# Shaping a minibinder against a phage repressor domain

The target's only tyrosine sat near the end of a helix, beside a methionine and an alanine that offered a small nonpolar patch. Lysines lay to one side, and a short loop with exposed backbone lay to the other. This site belonged to a bacteriophage CI repressor N-terminal domain-containing protein.

Target sequence: MDIIKKIKMAIAYSEITQGELASRMNMSPQAFSQRMKTGKFSSDDLDKIAEALGAEFSFKIKFPDGTEI

Starting minibinder, 93 residues: SELGEAKRRLSEAQQNGFSGPDRLLRLVARVVPHATRREALRLLDGGINVVEQIEALAEEEGFRPVARRARSARRRLREMRRDVRRGRAALAQ

Predicted starting complex, target first:
Amino acid sequence: MDIIKKIKMAIAYSEITQGELASRMNMSPQAFSQRMKTGKFSSDDLDKIAEALGAEFSFKIKFPDGTEI
Amino acid sequence: SELGEAKRRLSEAQQNGFSGPDRLLRLVARVVPHATRREALRLLDGGINVVEQIEALAEEEGFRPVARRARSARRRLREMRRDVRRGRAALAQ
Repeated sequence: MDIIKKIKMAIAYSEITQGELASRMNMSPQAFSQRMKTGKFSSDDLDKIAEALGAEFSFKIKFPDGTEI
Repeated sequence: SELGEAKRRLSEAQQNGFSGPDRLLRLVARVVPHATRREALRLLDGGINVVEQIEALAEEEGFRPVARRARSARRRLREMRRDVRRGRAALAQ
């Protein structure tokens, strides 16, 4: 799934605006908007987004043999 | 002011294309009664476009709670648009 699409869904589900999310993260609206355009979110950015929404972020790396980390 | 904040939030949501569908409906509903007919129709068209994007994405992702809310908000916004069109025509007599 596209990370930008997932963040859009999280914003919609939370019934807030993108600007409100940026504010909760202590991130300028301009900086957040740039990340939404490029998709260049750091793991710290994603953790802050989840925290601002009262949620948790996680991801997995799955290898062909079925191993996950 | 509360109206001024609502207009700012609405403009932000429409510019970025992302907002909670119920939040967007409330923002539009708060601004429309204080707008000219032309401005109200512009705001409603923009709101409908945003909510349709949210609905489409939620359906693509299989996320029914957001899809349902977006569909409901779209219907409400379209009803408001109809009322503005009819009410302005009736009041302009």

All structures here were computed, and each effect reflects a prediction about the interface, not a measurement. Every round edited the parent sequence, meaning the best binder up to that point.

## Round 1: Phe18→Thr

Predicted binding improved after Phe18→Thr. In the binder's first loop, phenylalanine had rested against target Lys8. Threonine kept that contact, reached target Ile11 and hydrogen-bonded to the Lys8 backbone, something a phenyl ring cannot do. That bond plausibly helped, although binder Arg9 lost its salt bridge to target Glu20. The edit was kept.

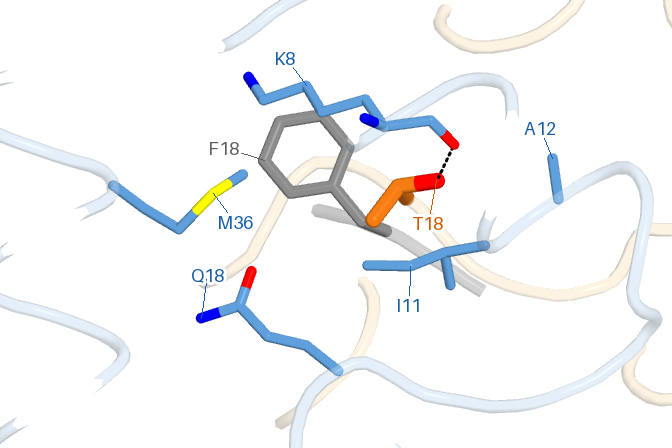
Phe18→Thr near target Lys8 and Ile11, with the old side chain gray, the new one orange and target residues blue. Each close-up shows one of several predicted models, with close polar atoms joined by dashes; the text goes by what most predictions agree on, which may be fewer bonds.

## Round 2: Leu57→Met, Val66→Ser, Arg69→Tyr

Together, Leu57→Met, Val66→Ser and Arg69→Tyr were a large predicted regression, leaving no reliable pose. In helix 3, Leu57 had lain across target Lys5, Lys8 and Met9. In helix 4, Val66 had covered target Met9, Ala12 and Tyr13, while Arg69 paired with target Glu15. Losing nonpolar cover or the salt bridge could explain the result, but neither was isolated.

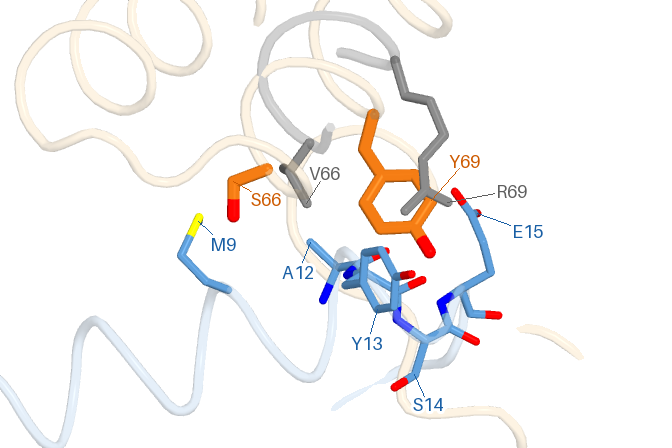
Arg69→Tyr and Val66→Ser overlaid on the parent's pose, near target Met9, Tyr13 and Glu15.

## Round 3: Ser19→Thr, Glu61→Lys, Val66→Asn

Ser19→Thr, Glu61→Lys and Val66→Asn probably impaired binding severely, and the model could not place the binder with confidence. Loop residue Ser19 had only grazed the target. Glu61, in helix 3, had touched target Lys5, which another lysine might repel, and asparagine would put a polar amide on the nonpolar patch. The variant was dropped.

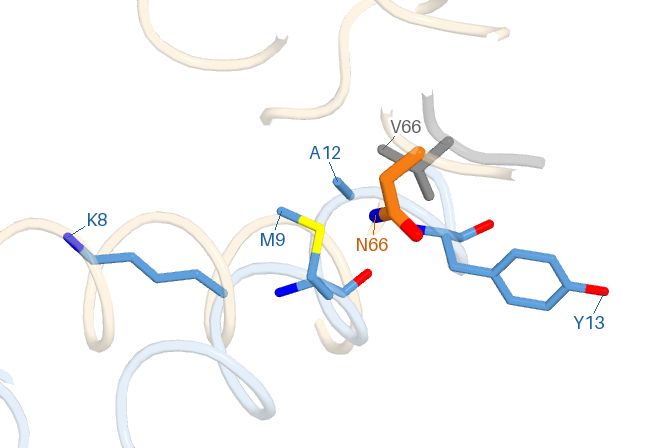
Val66→Asn overlaid on the parent's pose, near target Met9, Ala12 and Tyr13.

## Round 4: Glu61→Ala

Glu61→Ala yielded a binder predicted to be much looser, without a dependable pose. Because this edit came alone, it showed that position 61 mattered. Alanine lacks both the reach and the negative charge that presumably suited glutamate to target Lys5. Glu61 stayed.

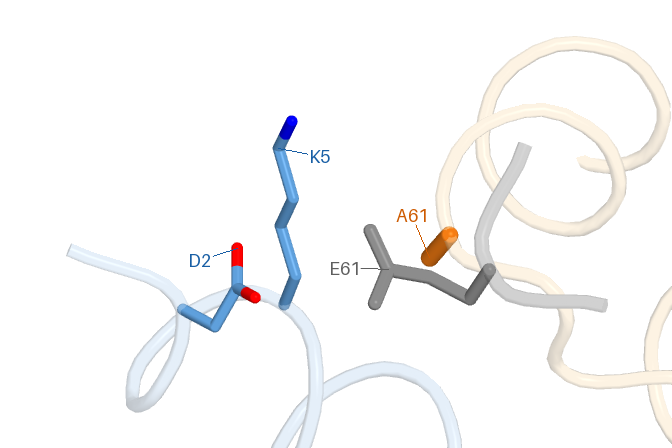
Glu61→Ala overlaid on the parent's pose, near target Asp2 and Lys5.

## Round 5: Leu10→Val, Thr18→Gln

For Leu10→Val with Thr18→Gln, the prediction was a loss of affinity. Position 10, in helix 1, had no consistent target contact either way. Glutamine still touched target Lys8 but gave up the backbone hydrogen bond and target Ile11, and binder Gly20 lost its backbone bond to target Ile16. The longer side chain may have unsettled the loop, though Val10 could have contributed. Neither edit was kept.

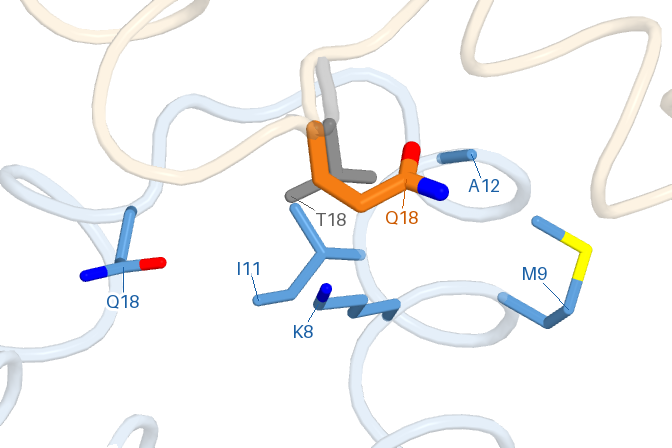
Thr18→Gln near target Lys8 and Ile11.

## Round 6: Pro21→Gln, Ala58→Arg, Val66→Ala

Modelled binding deteriorated sharply after Pro21→Gln, Ala58→Arg and Val66→Ala, and no trustworthy complex emerged. Pro21, opening helix 2, had sat against target Ala12, and Ala58 in helix 3 had brushed target Met9. Arginine might crowd that spot, while alanine at 66 would cover less of the patch. With the causes entangled, the parent sequence stood.

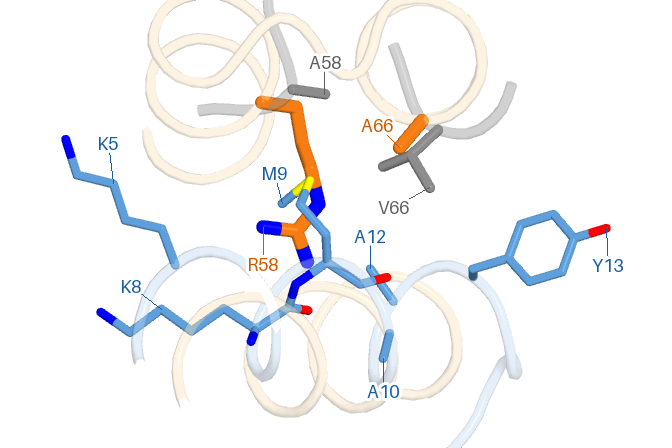
Val66→Ala and Ala58→Arg overlaid on the parent's pose, near target Met9, Ala12 and Tyr13.

## Round 7: Asn16→Ser

Asn16→Ser was a predicted improvement on the parent sequence and was adopted. Both residues touched target Gln18 from helix 1, so the visible changes lay nearby. Binder Thr18 traded its bond to target Lys8 for a backbone pairing with target Gln18, and binder Arg9 bonded to the backbone of target Gly19. The smaller serine perhaps let this region settle closer.

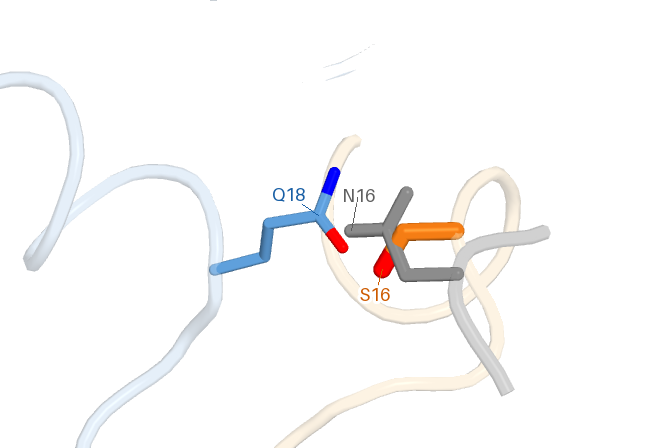
Asn16→Ser beside target Gln18.

## Round 8: Ser16→Tyr, Glu61→Phe

Ser16→Tyr with Glu61→Phe brought a probable severe impairment, with no credible pose. Tyrosine added bulk beside target Gln18, and phenylalanine removed the charge that now formed a salt bridge with target Lys5. Round 4 suggested that losing Glu61 might suffice, leaving the tyrosine's effect unknown. Both were discarded.

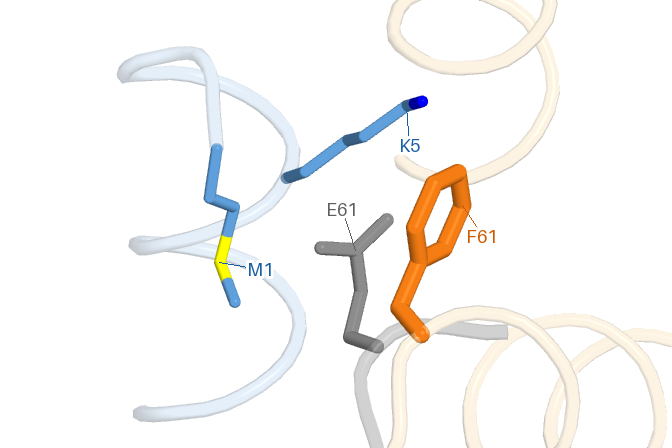
Glu61→Phe overlaid on the parent's pose, near target Met1 and Lys5.

## Round 9: Ser19→Gln

Ser19→Gln yielded a binder predicted to be about equivalent to the parent sequence. Either side chain lay against target Thr17. Binder Thr18 returned to bonding with target Lys8, while the contacts gained in round 7 disappeared, possibly an even exchange. Serine was retained.

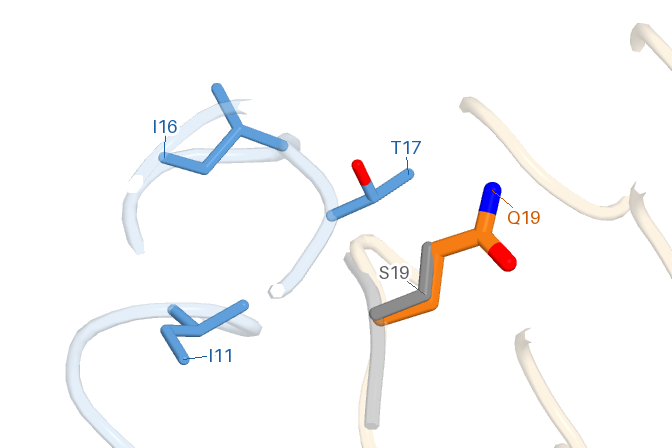
Ser19→Gln near target Ile16 and Thr17.

## Round 10: Arg9→Phe, Arg23→Leu

For Arg9→Phe with Arg23→Leu, the prediction was a gain of affinity. In helix 1, position 9 moved from target Gly19 and Glu20 onto target Thr17. In helix 2, position 23 lost a salt bridge to target Glu20 but kept its backbone bond to target Glu15 and its contact with target Ile16, a natural partner for leucine. Binder Glu12 also bonded to the backbone of target Gly19. Nonpolar packing seemed to serve well here, and both edits were kept without either earning separate credit.

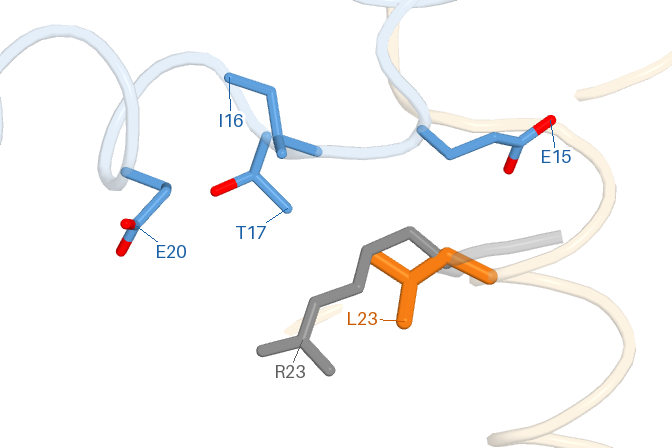
Arg23→Leu near target Glu15, Ile16 and Glu20.

## Round 11: Thr18→Met, Phe63→Leu

Predicted binding deteriorated greatly after Thr18→Met and Phe63→Leu. Methionine preserved the packing against target Lys8 and Ile11 but lost the hydrogen bond. Leucine, in the loop before helix 4, still met target Met9, yet binder Pro65 left target Tyr13 and Val66 left target Met9 and Ala12. Both ends of the interface appeared to suffer, and the pair was dropped.

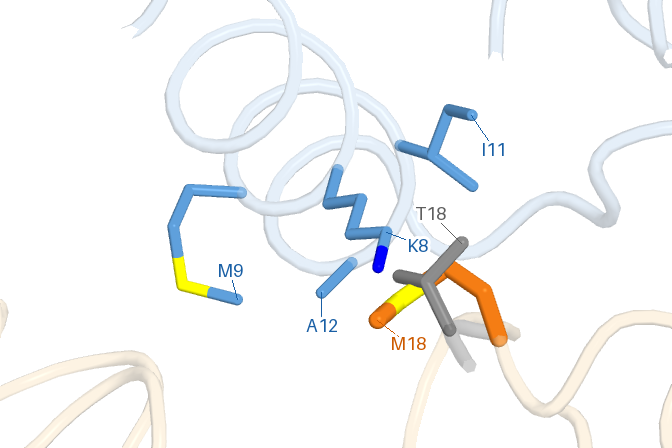
Thr18→Met near target Lys8 and Ile11.

## Round 12: Asp22→Leu

Asp22→Leu made little predicted difference to binding. Leucine removed a like-charge encounter between this helix 2 position and target Glu15, while keeping the packing and the backbone hydrogen bond. That repulsion had apparently cost little, and aspartate remained in the parent sequence.

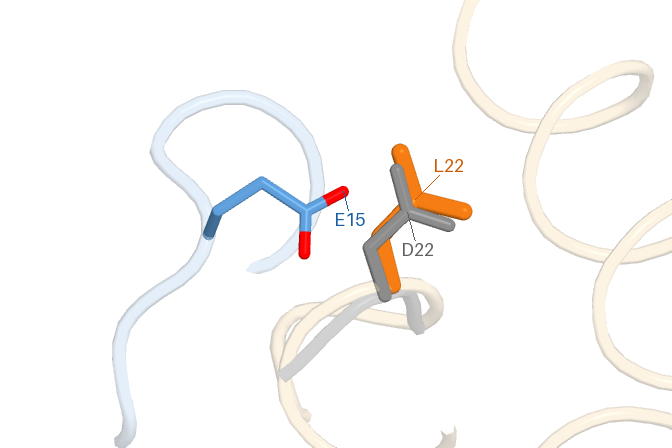
Asp22→Leu beside target Glu15.

## Round 13: Glu12→Ser, Thr18→Val, Asp22→Pro

Glu12→Ser, Thr18→Val and Asp22→Pro probably caused a large impairment, and the pose became uncertain. Each threatened a hydrogen bond. Serine might not reach target Gly19, valine has no hydroxyl for target Lys8, and proline lacks the backbone NH to offer target Glu15. Any could have been responsible, and none was kept.

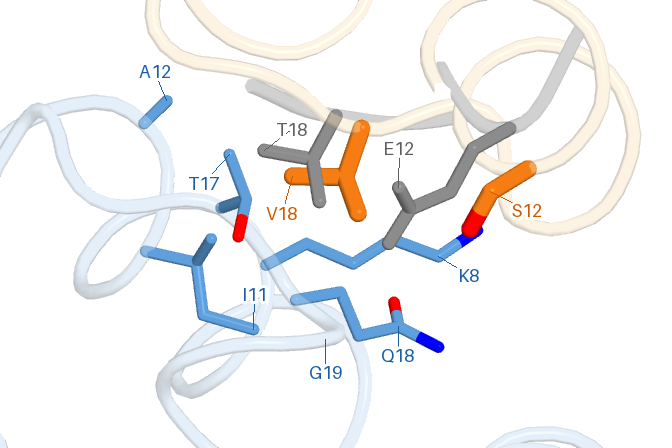
Thr18→Val and Glu12→Ser near target Lys8, Ile11 and Gly19.

## Round 14: Phe9→Val

Phe9→Val yielded a binder predicted to be looser. The ring had rested on target Thr17, whereas valine only skimmed it, and binder Thr18 lost its bond to target Lys8. With these neighbours, the shorter side chain seemed to leave a gap. The parent sequence was unchanged.

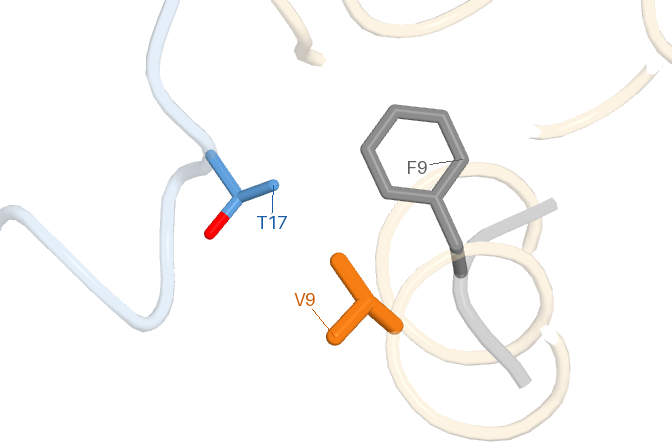
Phe9→Val beside target Thr17.

## Round 15: Phe9→Val, Glu12→Asp, Asp22→Leu

For Phe9→Val, Glu12→Asp and Asp22→Leu, the prediction was a gain of affinity. Asp12 kept glutamate's bond to the backbone of target Gly19, added one to that of target Gln18, and touched target Thr17. Val9 now packed against Thr17 too, while Leu22 behaved as in round 12. Alone, Val9 had hurt and Leu22 had been neutral, so the shorter acid may have drawn helix 1 closer. Asp12 was never tested singly, however, and all three edits went forward together.

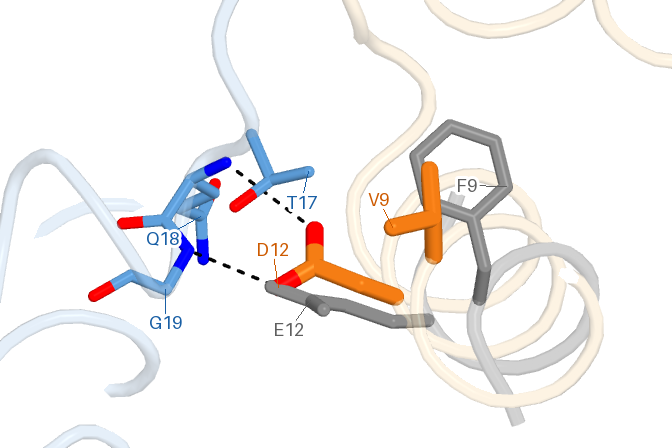
Glu12→Asp and Phe9→Val near target Thr17, Gln18 and Gly19.

## Round 16: Thr18→Phe

Computed binding deteriorated markedly after Thr18→Phe, the reverse of round 1. The ring touched target Lys8 but lost the hydrogen bond and target Ile11. Binder Val9 and Asp12 also came away from target Thr17, and Asp12 from target Gln18, suggesting that threonine helped seat its neighbours. Thr18 stayed.

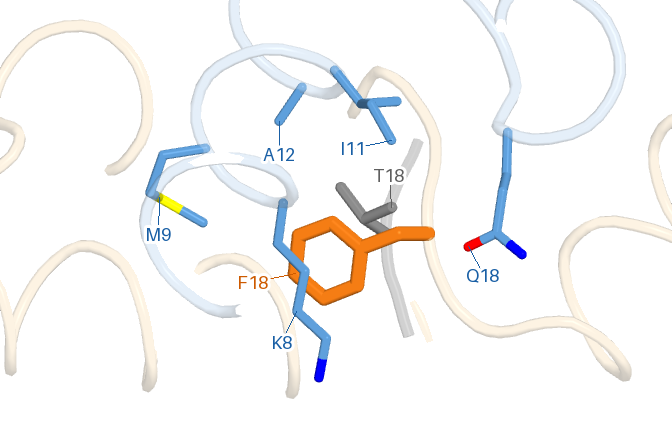
Thr18→Phe near target Lys8, Ile11 and Gln18.

## Round 17: Asp12→Asn, Leu22→Val, Glu61→Lys

Asp12→Asn, Leu22→Val and Glu61→Lys were a steep predicted regression, with no convincing pose. Asparagine might accept bonds less well from the backbone of target Gln18 and Gly19, and valine would offer target Glu15 less surface. Lysine reversed the charge facing target Lys5, the likeliest problem given round 4. All were discarded.

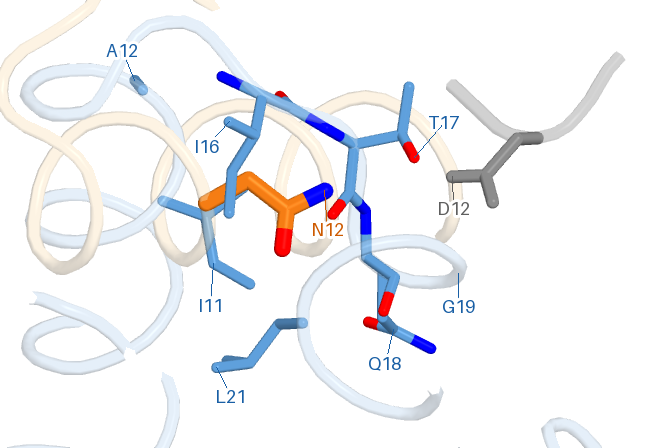
Asp12→Asn overlaid on the parent's pose, near target Thr17, Gln18 and Gly19.

## Round 18: Val32→Ala, Ile54→Thr

Val32→Ala with Ile54→Thr brought a probable impairment and was not kept. Position 32, in helix 2, made no lasting target contact, and position 54, in helix 3, only brushed target Met9 and Ala12 before and after. Yet binder Val9 and Asp12 lost target Thr17. The edited residues' contacts did not explain this, though weaker packing within the binder might.

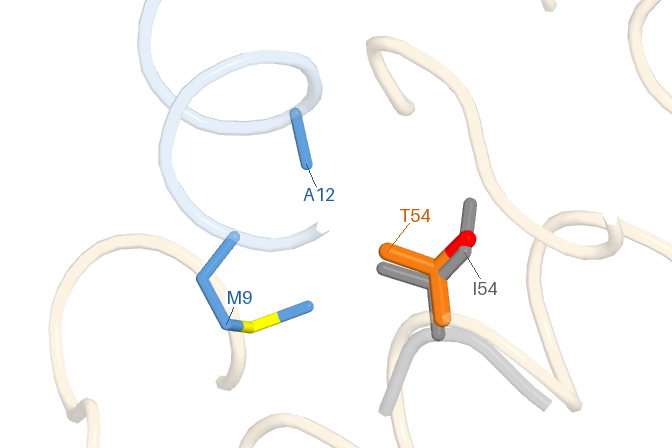
Ile54→Thr near target Met9 and Ala12.

## What the target wants from a binder

The best design came from round 15, with a confidently modelled interface and far better predicted binding than the start. It carried Arg9→Val, Glu12→Asp, Asn16→Ser, Phe18→Thr, Asp22→Leu and Arg23→Leu.

Final sequence: SELGEAKRVLSDAQQSGTSGPLLLLRLVARVVPHATRREALRLLDGGINVVEQIEALAEEEGFRPVARRARSARRRLREMRRDVRRGRAALAQ

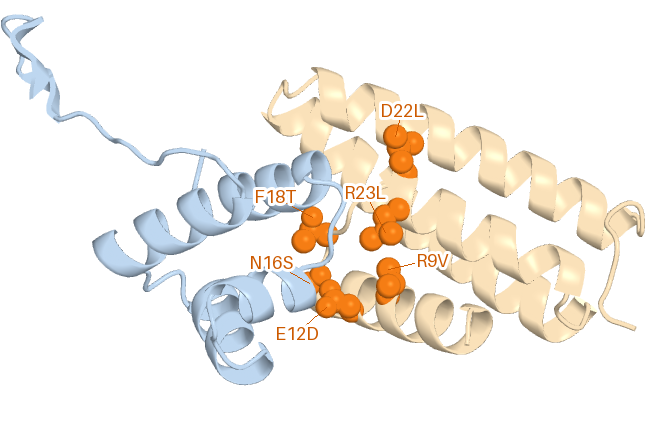
The final complex, with the target pale blue, the binder pale orange and side chains that differ from the start as orange spheres.

The predictions favored nonpolar cover for target Met9, Ala12 and Tyr13, supplied by binder Pro21, Leu57, Phe63, Pro65 and Val66. Flanking that cover, binder Glu60 and Glu61 paired with target Lys5, and binder Arg69 with target Glu15.

Elsewhere they favored compact polar side chains: Thr18 at the backbone of target Lys8, Ser16 beside target Gln18, and Asp12, in combination with Val9 and Leu22, at the backbone of target Gln18 and Gly19. The binder's own backbone at positions 20, 22 and 23 held target Glu15 and Ile16, with Leu23 packed alongside.

The clearest things to avoid were removing the acid at binder position 61 and placing a bulky residue at 18. Smaller or polar replacements for Val66, and proline at 22, also accompanied large predicted losses, though only alongside other edits.